Shaping a nanobody against an Enterococcus PqqD family protein

This site on the Enterococcus PqqD family protein mixes acidic side chains with aromatic and aliphatic ones. How can a nanobody cover the oily patches while accommodating the charges beside them? All structures and binding effects here are computed estimates, untested by experiment.

Target: MRLNGELAYEKLGNDLYLSLNDEIYLLDNEVSIYIFELLKTNVALSHVKEKVLIRFADSGDYSNEEKEKYITEFISDLINNQILLQDQVNQ

Starting nanobody: QVQLVESGGGLVQPGGRLRLSCAASGFTGYTGRMQWYRQSPGTERELVAAIEAFGGRTDYGDSVKGRFTISRDNAKTTVYLEMNSLKPEDTATYYCSAFKLGSRYWGRGTQVTVSS

A model of the two together, with the target as the first chain:
Amino acid sequence: MRLNGELAYEKLGNDLYLSLNDEIYLLDNEVSIYIFELLKTNVALSHVKEKVLIRFADSGDYSNEEKEKYITEFISDLINNQILLQDQVNQ
Amino acid sequence: QVQLVESGGGLVQPGGRLRLSCAASGFTGYTGRMQWYRQSPGTERELVAAIEAFGGRTDYGDSVKGRFTISRDNAKTTVYLEMNSLKPEDTATYYCSAFKLGSRYWGRGTQVTVSS
Repeated sequence: MRLNGELAYEKLGNDLYLSLNDEIYLLDNEVSIYIFELLKTNVALSHVKEKVLIRFADSGDYSNEEKEKYITEFISDLINNQILLQDQVNQ
Repeated sequence: QVQLVESGGGLVQPGGRLRLSCAASGFTGYTGRMQWYRQSPGTERELVAAIEAFGGRTDYGDSVKGRFTISRDNAKTTVYLEMNSLKPEDTATYYCSAFKLGSRYWGRGTQVTVSS
């Protein structure tokens, strides 16, 4: 998985603004921003999950399954908006 | 698909208490940062409370610190606002809010009226 080469982004305060195809997107929480930082390199979903689970291990109200569901949903949203591109896979 | 539905508003006397709920759907059972806003007629919406995606960190507007508490249920599909020591100045429509990538979502609001 890799970020779209046409994506622009800028961190303003505690928020991250994304721009693609004249659309503006906002990431307003530290988990989504941390995931985005990992995605600046070509990475696999399993690597993202591993890093997020380590980084936020002290989130006592959430199980690892709950965190992985959030990560998977957020990644799916990025793909659906073409912010994140997948490598070619069997389809 | 994404829906936020507030409940628990009503009429209460000064010094009273209420508990607001926000049921979220169209997220995979978990939401990121969730927020409560309020708005009185003729004013801008103002942030009341926020709770982070993981770790349960909270943030509050200055006028409600020590009186209001934001929390989530165990399933992480409902966010609560526990309001204590209510004042007439707390009279407003209370809105639940969240971002899902690129879009902020709002509930329809629930009315809280504190009258002496």

Numbering runs sequentially along each chain, without an antibody scheme. Each mutant changes one binder residue in the reference, the best design so far.

1. Thr31 in CDR1 grazes target Tyr62 and Tyr70. Which way does T31I move binding? Prediction: upward, and the mutant becomes the reference. Isoleucine only brushes Tyr70, so contacts leave the gain unexplained.

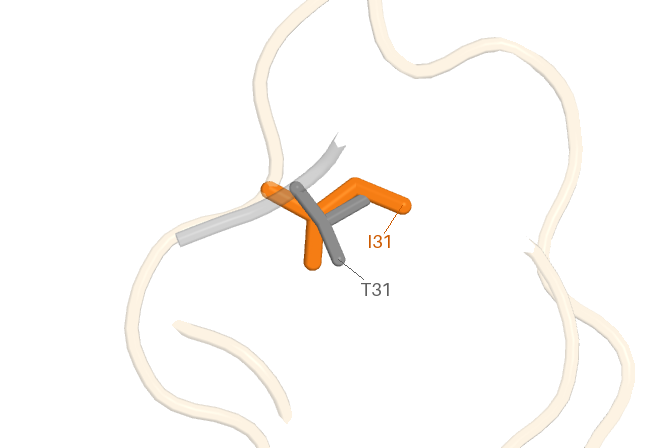
T31I, with no target residue near enough to draw; close-ups show old side chains gray, new ones orange and target residues blue. These views use one predicted model apiece and draw its polar contacts as dashes; the text counts only contacts that most of the models share.

2. Lys100 in CDR3 lightly touches target Asp77. Is there any benefit from K100R? Prediction: none, it is a liability. Arginine forms a salt bridge with Asp77, but an attractive pair evidently does not guarantee a better interface.

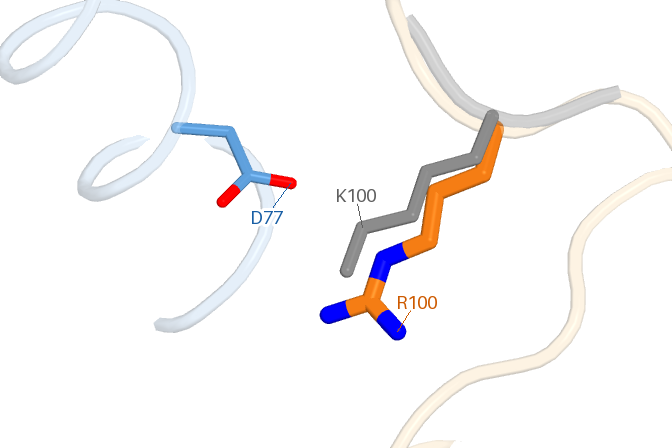
K100R beside target Asp77.

3. Glu52 in CDR2 rests against target Asn29. Is E52R a weaker or stronger partner? Prediction: much weaker, with no reliable pose. Although a positive charge seems suited to nearby target Asp28 and Glu30, arginine may be too long here.

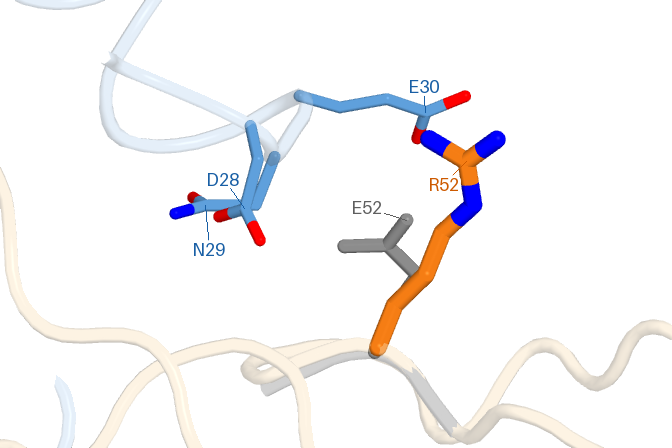
E52R laid onto the earlier pose, with target Asp28, Asn29 and Glu30.

4. Leu101 in CDR3 nestles among target Tyr25, Asp77, Leu78, Asn81 and Ile83. Does L101A improve binding? Prediction: no, a large regression. The complex becomes uncertain, probably because a lone methyl group cannot fill this partly hydrophobic pocket.

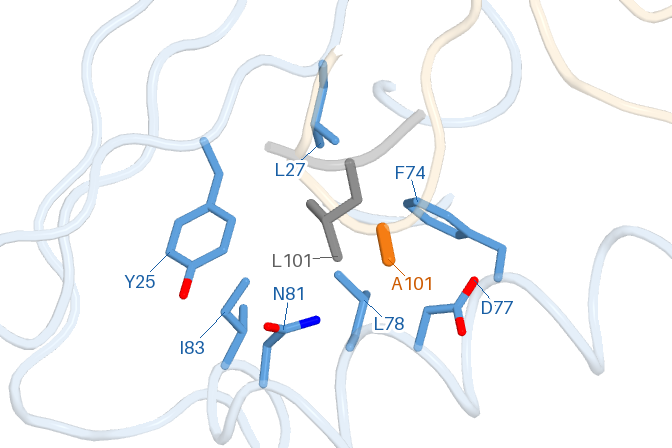
L101A amid target Tyr25, Leu78, Ile83 and their neighbors.

5. Gly29 in CDR1 skims target Lys69, Tyr70 and Glu73. Would the binder hold more firmly with G29D? Prediction: no, less firmly. Aspartate keeps just a faint contact with Lys69. The loop may need glycine's flexibility, or the acidic surroundings may disfavor another carboxylate.

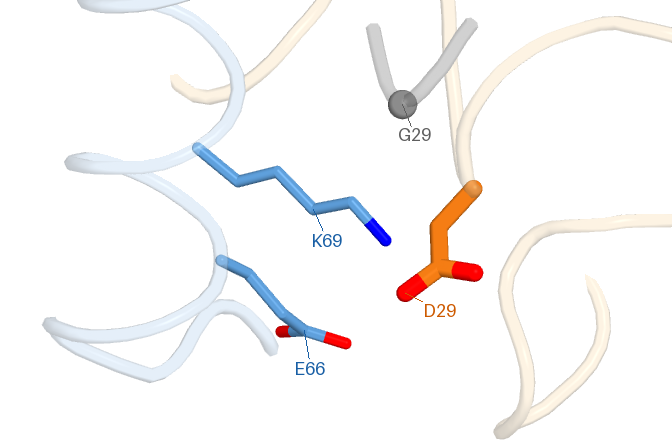
G29D near target Glu66 and Lys69, with the old binder laid onto the new pose.

6. Gly102 in CDR3 lies lightly along target Ile24, Tyr25 and Leu26. Is G102V an upgrade? Prediction: no, a downgrade. Valine packs against Tyr25, but binder Phe54 loses target Val52 and binder Lys76 stops packing against target Asp61. The branched side chain may shift the binder's seating.

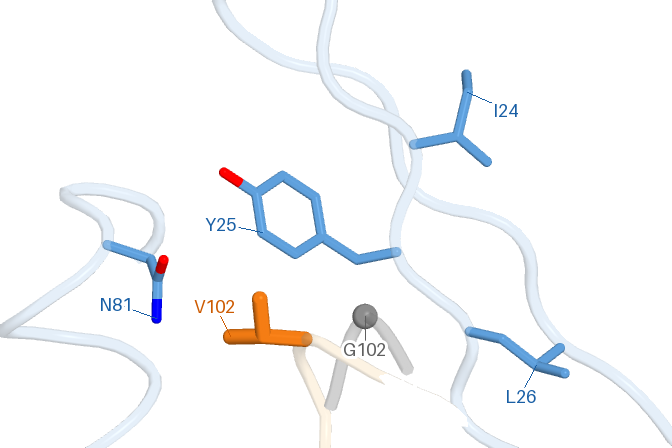
G102V with target Ile24, Tyr25, Leu26 and Asn81.

7. Glu52 leans on target Asn29. In which direction does E52N take binding? Prediction: steeply downward, leaving no dependable pose. Asparagine is polar but shorter and neutral, suggesting that glutamate's reach or charge matters.

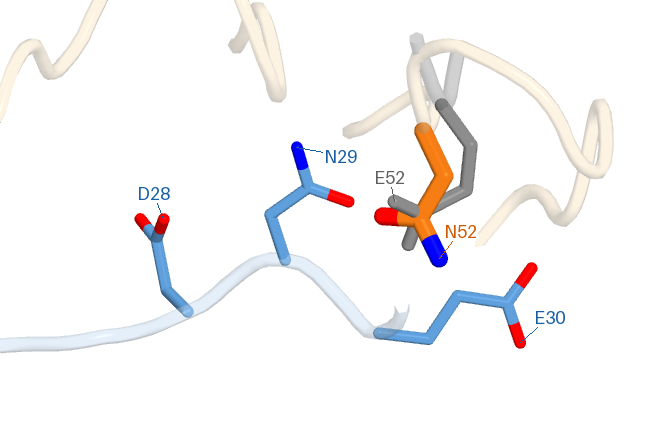
E52N near target Asp28, Asn29 and Glu30.

8. Thr28 in CDR1 just reaches target Glu73. Does T28K bring any benefit? Prediction: no benefit, no harm, and the reference stays. Lysine only grazes target Lys69 and Glu73, forming no salt bridge, while binder Glu52 comes close to the like-charged target Glu30.

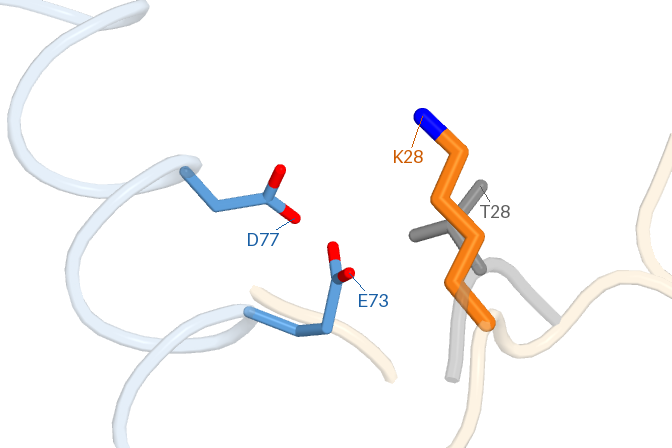
T28K with target Glu73 and Asp77.

9. Tyr30 in CDR1 lies against target Tyr70, Glu73, Phe74 and Asp77, hydrogen-bonding to the last. Does Y30W make a stronger or weaker partner? Prediction: weaker. Tryptophan packs on target Tyr62 and Tyr70 instead, and binder Ala53 loses Tyr70. The larger ring, lacking the hydroxyl, seems unable to take tyrosine's place along the helix.

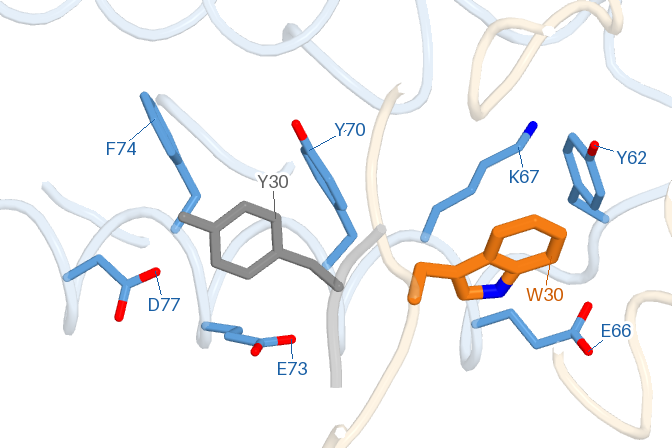
Y30W with target Tyr62, Tyr70, Glu73, Phe74 and Asp77 among the residues drawn.

10. Arg33 in CDR1 meets target Asp28. Is R33I an improvement? Prediction: no, a severe regression, with no trustworthy pose. A short, branched hydrocarbon is probably a poor neighbor for that carboxylate.

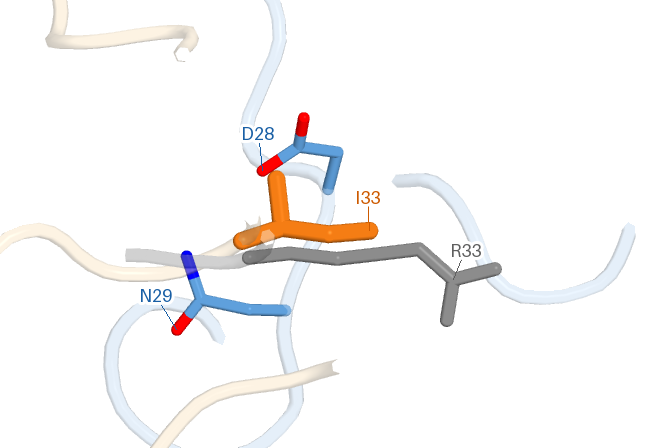
R33I beside target Asp28 and Asn29.

11. Phe54 in CDR2 is surrounded by target Val31, Val52, Phe56, Ser59, Tyr62, Lys67 and Tyr70, and its backbone hydrogen-bonds to Ser59. Would F54Y grip more firmly? Prediction: no, far less firmly. No convincing pose emerges, suggesting that this largely hydrophobic pocket lacks room or a partner for the added hydroxyl.

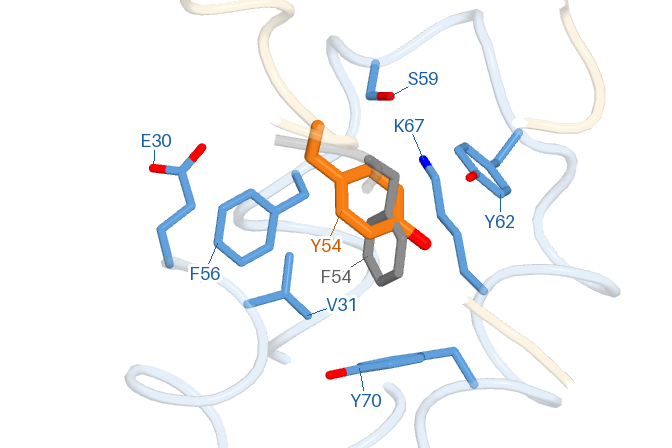
F54Y amid target Val31, Phe56, Tyr62, Tyr70 and their neighbors.

12. Arg33 sits against target Asp28. Does R33K upgrade the reference? Prediction: no, a sideways move that is not kept. Lysine preserves the packing and hydrogen-bonds to the Asp28 backbone. Alongside R33I, this suggests that a long, positive side chain is what counts.

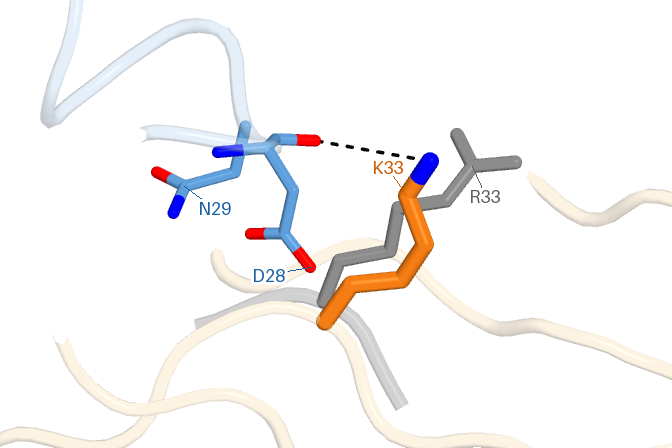
R33K beside target Asp28 and Asn29.

13. Gly102 brushes the target strand from Ile24 to Leu26. Which way does G102P shift binding? Prediction: sharply upward, making this the reference. Proline packs on target Tyr25, binder Arg104 gains a salt bridge with target Asp28, and binder Leu101 trades target Ile83 for Phe74. Binder Phe99 loses Asp28, and binder Glu52 nears target Glu30. Since valine also reaches Tyr25, proline's advantage may lie in stiffening CDR3 into a suitable shape.

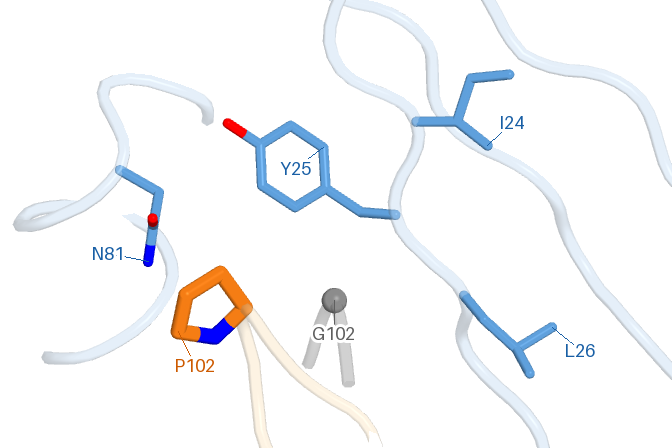
G102P with target Ile24, Tyr25, Leu26 and Asn81.

14. Phe99 in CDR3 covers target Tyr25 and Leu26. Is anything gained from F99Y? Prediction: yes, a benefit, and the mutation joins the reference. Tyrosine packs on Leu26 and hydrogen-bonds to its backbone, while binder Leu101 exchanges target Phe74 for Asn81 and Ile83. The strand's edge plausibly offers the hydroxyl a partner.

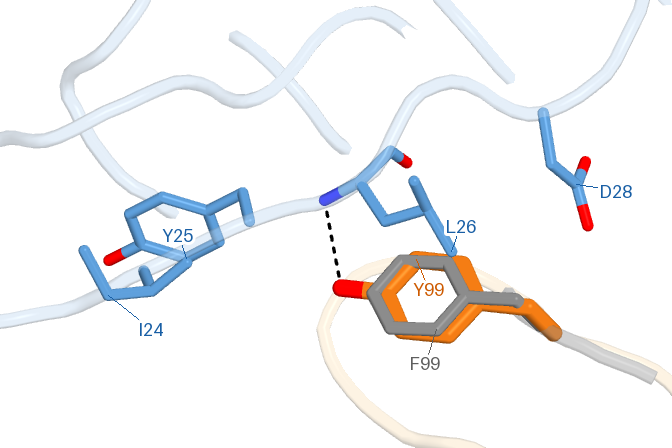
F99Y with target Ile24, Tyr25, Leu26 and Asp28.

15. Glu52 now touches target Asn29 and hydrogen-bonds to the backbone of target Glu30, despite their like charges. Is E52L a weaker or stronger partner? Prediction: far weaker. Leucine makes no lasting target contact, and its inability to hydrogen-bond may outweigh any relief from repulsion.

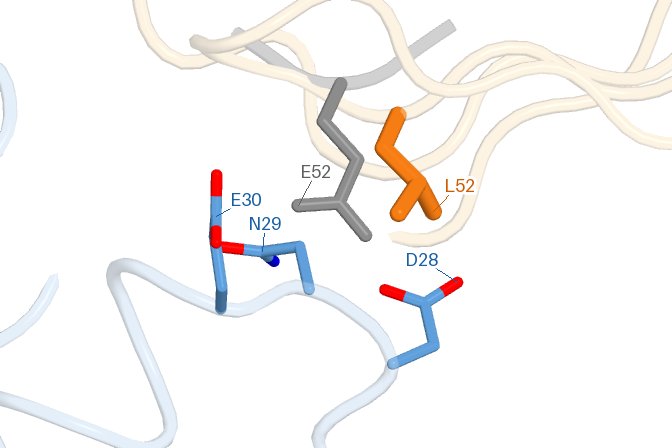
E52L near target Asp28, Asn29 and Glu30.

16. Tyr99 packs on target Leu26 and bonds to its backbone. Does Y99H improve matters? Prediction: no, a large regression. Histidine retains both interactions, but binder Leu101 moves from target Asn81 and Ile83 to Leu27 and Leu78, and binder Glu52 draws away from target Glu30. The smaller ring may seat the loop differently, though the contacts hardly explain so large a loss.

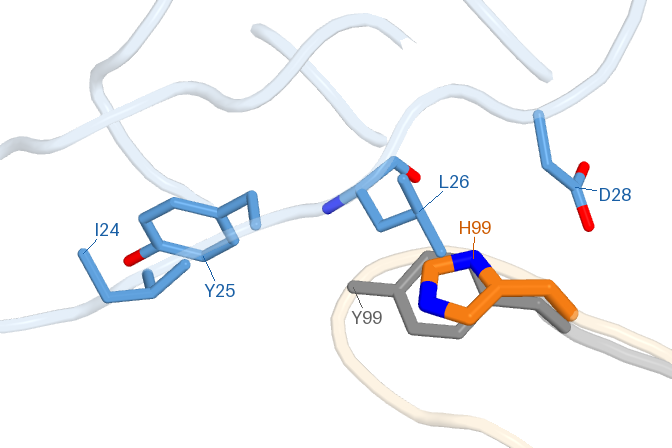
Y99H with target Ile24, Tyr25, Leu26 and Asp28.

17. Glu52 contacts target Asn29 and the Glu30 backbone. With CDR3 now altered, would E52R hold more firmly? Prediction: no, much less firmly, again without a credible pose. Arginine cannot replace glutamate as a hydrogen-bond acceptor, which may matter more than complementary charge.

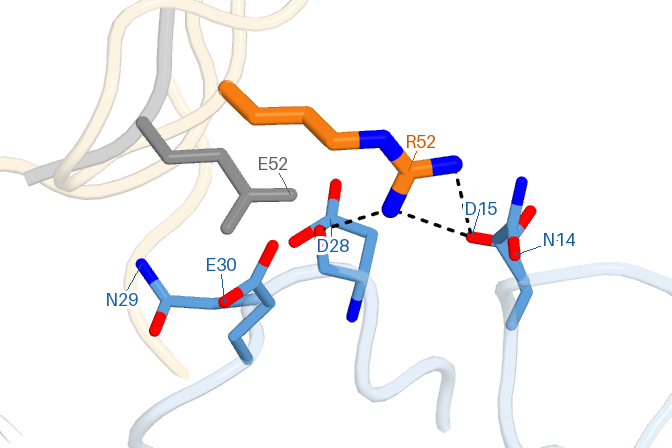
E52R with target Asn14, Asp15, Asp28, Asn29 and Glu30.

18. Leu101 fits among target Tyr25, Asp77, Asn81 and Ile83. Is L101Y an upgrade? Prediction: no, a major downgrade, with the pose unresolved. Taken with L101A, this suggests a pocket that alanine underfills and tyrosine overcrowds.

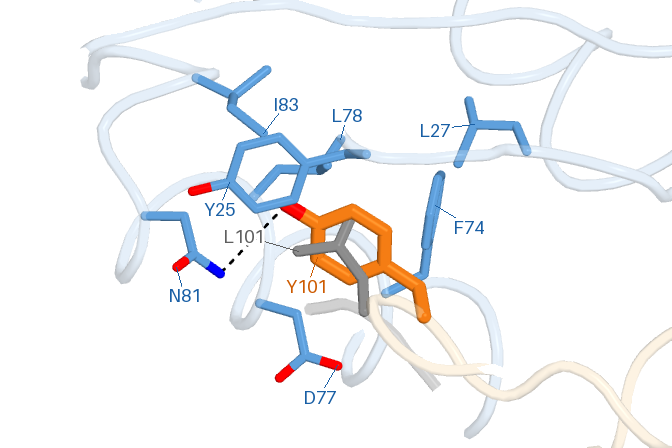
L101Y amid target Tyr25, Leu78, Ile83 and their neighbors.

19. Pro102 rests on target Tyr25 and Asn81. Where does P102S send binding? Prediction: far downward. Serine keeps Tyr25, and new contacts include hydrogen bonds from binder Tyr30 to target Asp77 and between the backbones of binder Leu101 and target Leu26. However, binder Thr28 and Tyr99 lose their hydrogen bonds to the target, and Leu101 leaves target Ile83. This fits the idea that proline holds the loop in shape.

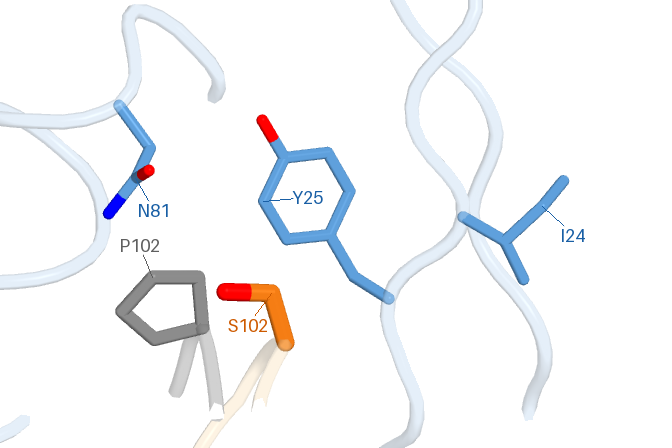
P102S with target Ile24, Tyr25 and Asn81.

The best design overall carries T31I/F99Y/G102P. It has a confidently modeled interface and is predicted to bind far better than the start.

Final nanobody: QVQLVESGGGLVQPGGRLRLSCAASGFTGYIGRMQWYRQSPGTERELVAAIEAFGGRTDYGDSVKGRFTISRDNAKTTVYLEMNSLKPEDTATYYCSAYKLPSRYWGRGTQVTVSS

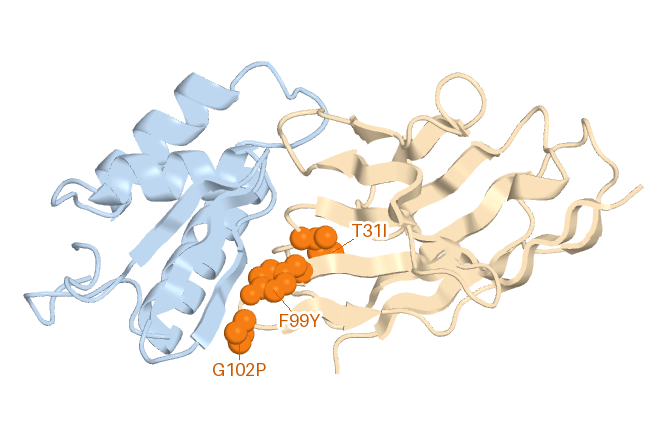
The final complex, with the target pale blue, the binder pale orange and the side chains that differ from the start as orange spheres.

What does this target want? The predictions favor two closely fitted hydrophobic anchors on the binder: Phe54 among target Val31, Phe56, Tyr62 and Tyr70, and Leu101 between target Tyr25 and Ile83. In CDR3 they favor rigid Pro102 against target Tyr25 and the ring and hydroxyl of Tyr99 at target Leu26. In CDR1 they favor Tyr30 along the target helix, Gly29 over aspartate and, for unclear reasons, Ile31 over threonine.

Among charged binder positions, they favor Glu52 at the target Glu30 backbone, arginine or lysine at 33 beside target Asp28, and lysine over arginine at 100 facing target Asp77. They argue against resizing the anchors, replacing the proline or placing hydrocarbon at 33 or 52. Adding positive charge simply because the site is acidic brings no predicted gain in the mutants tried.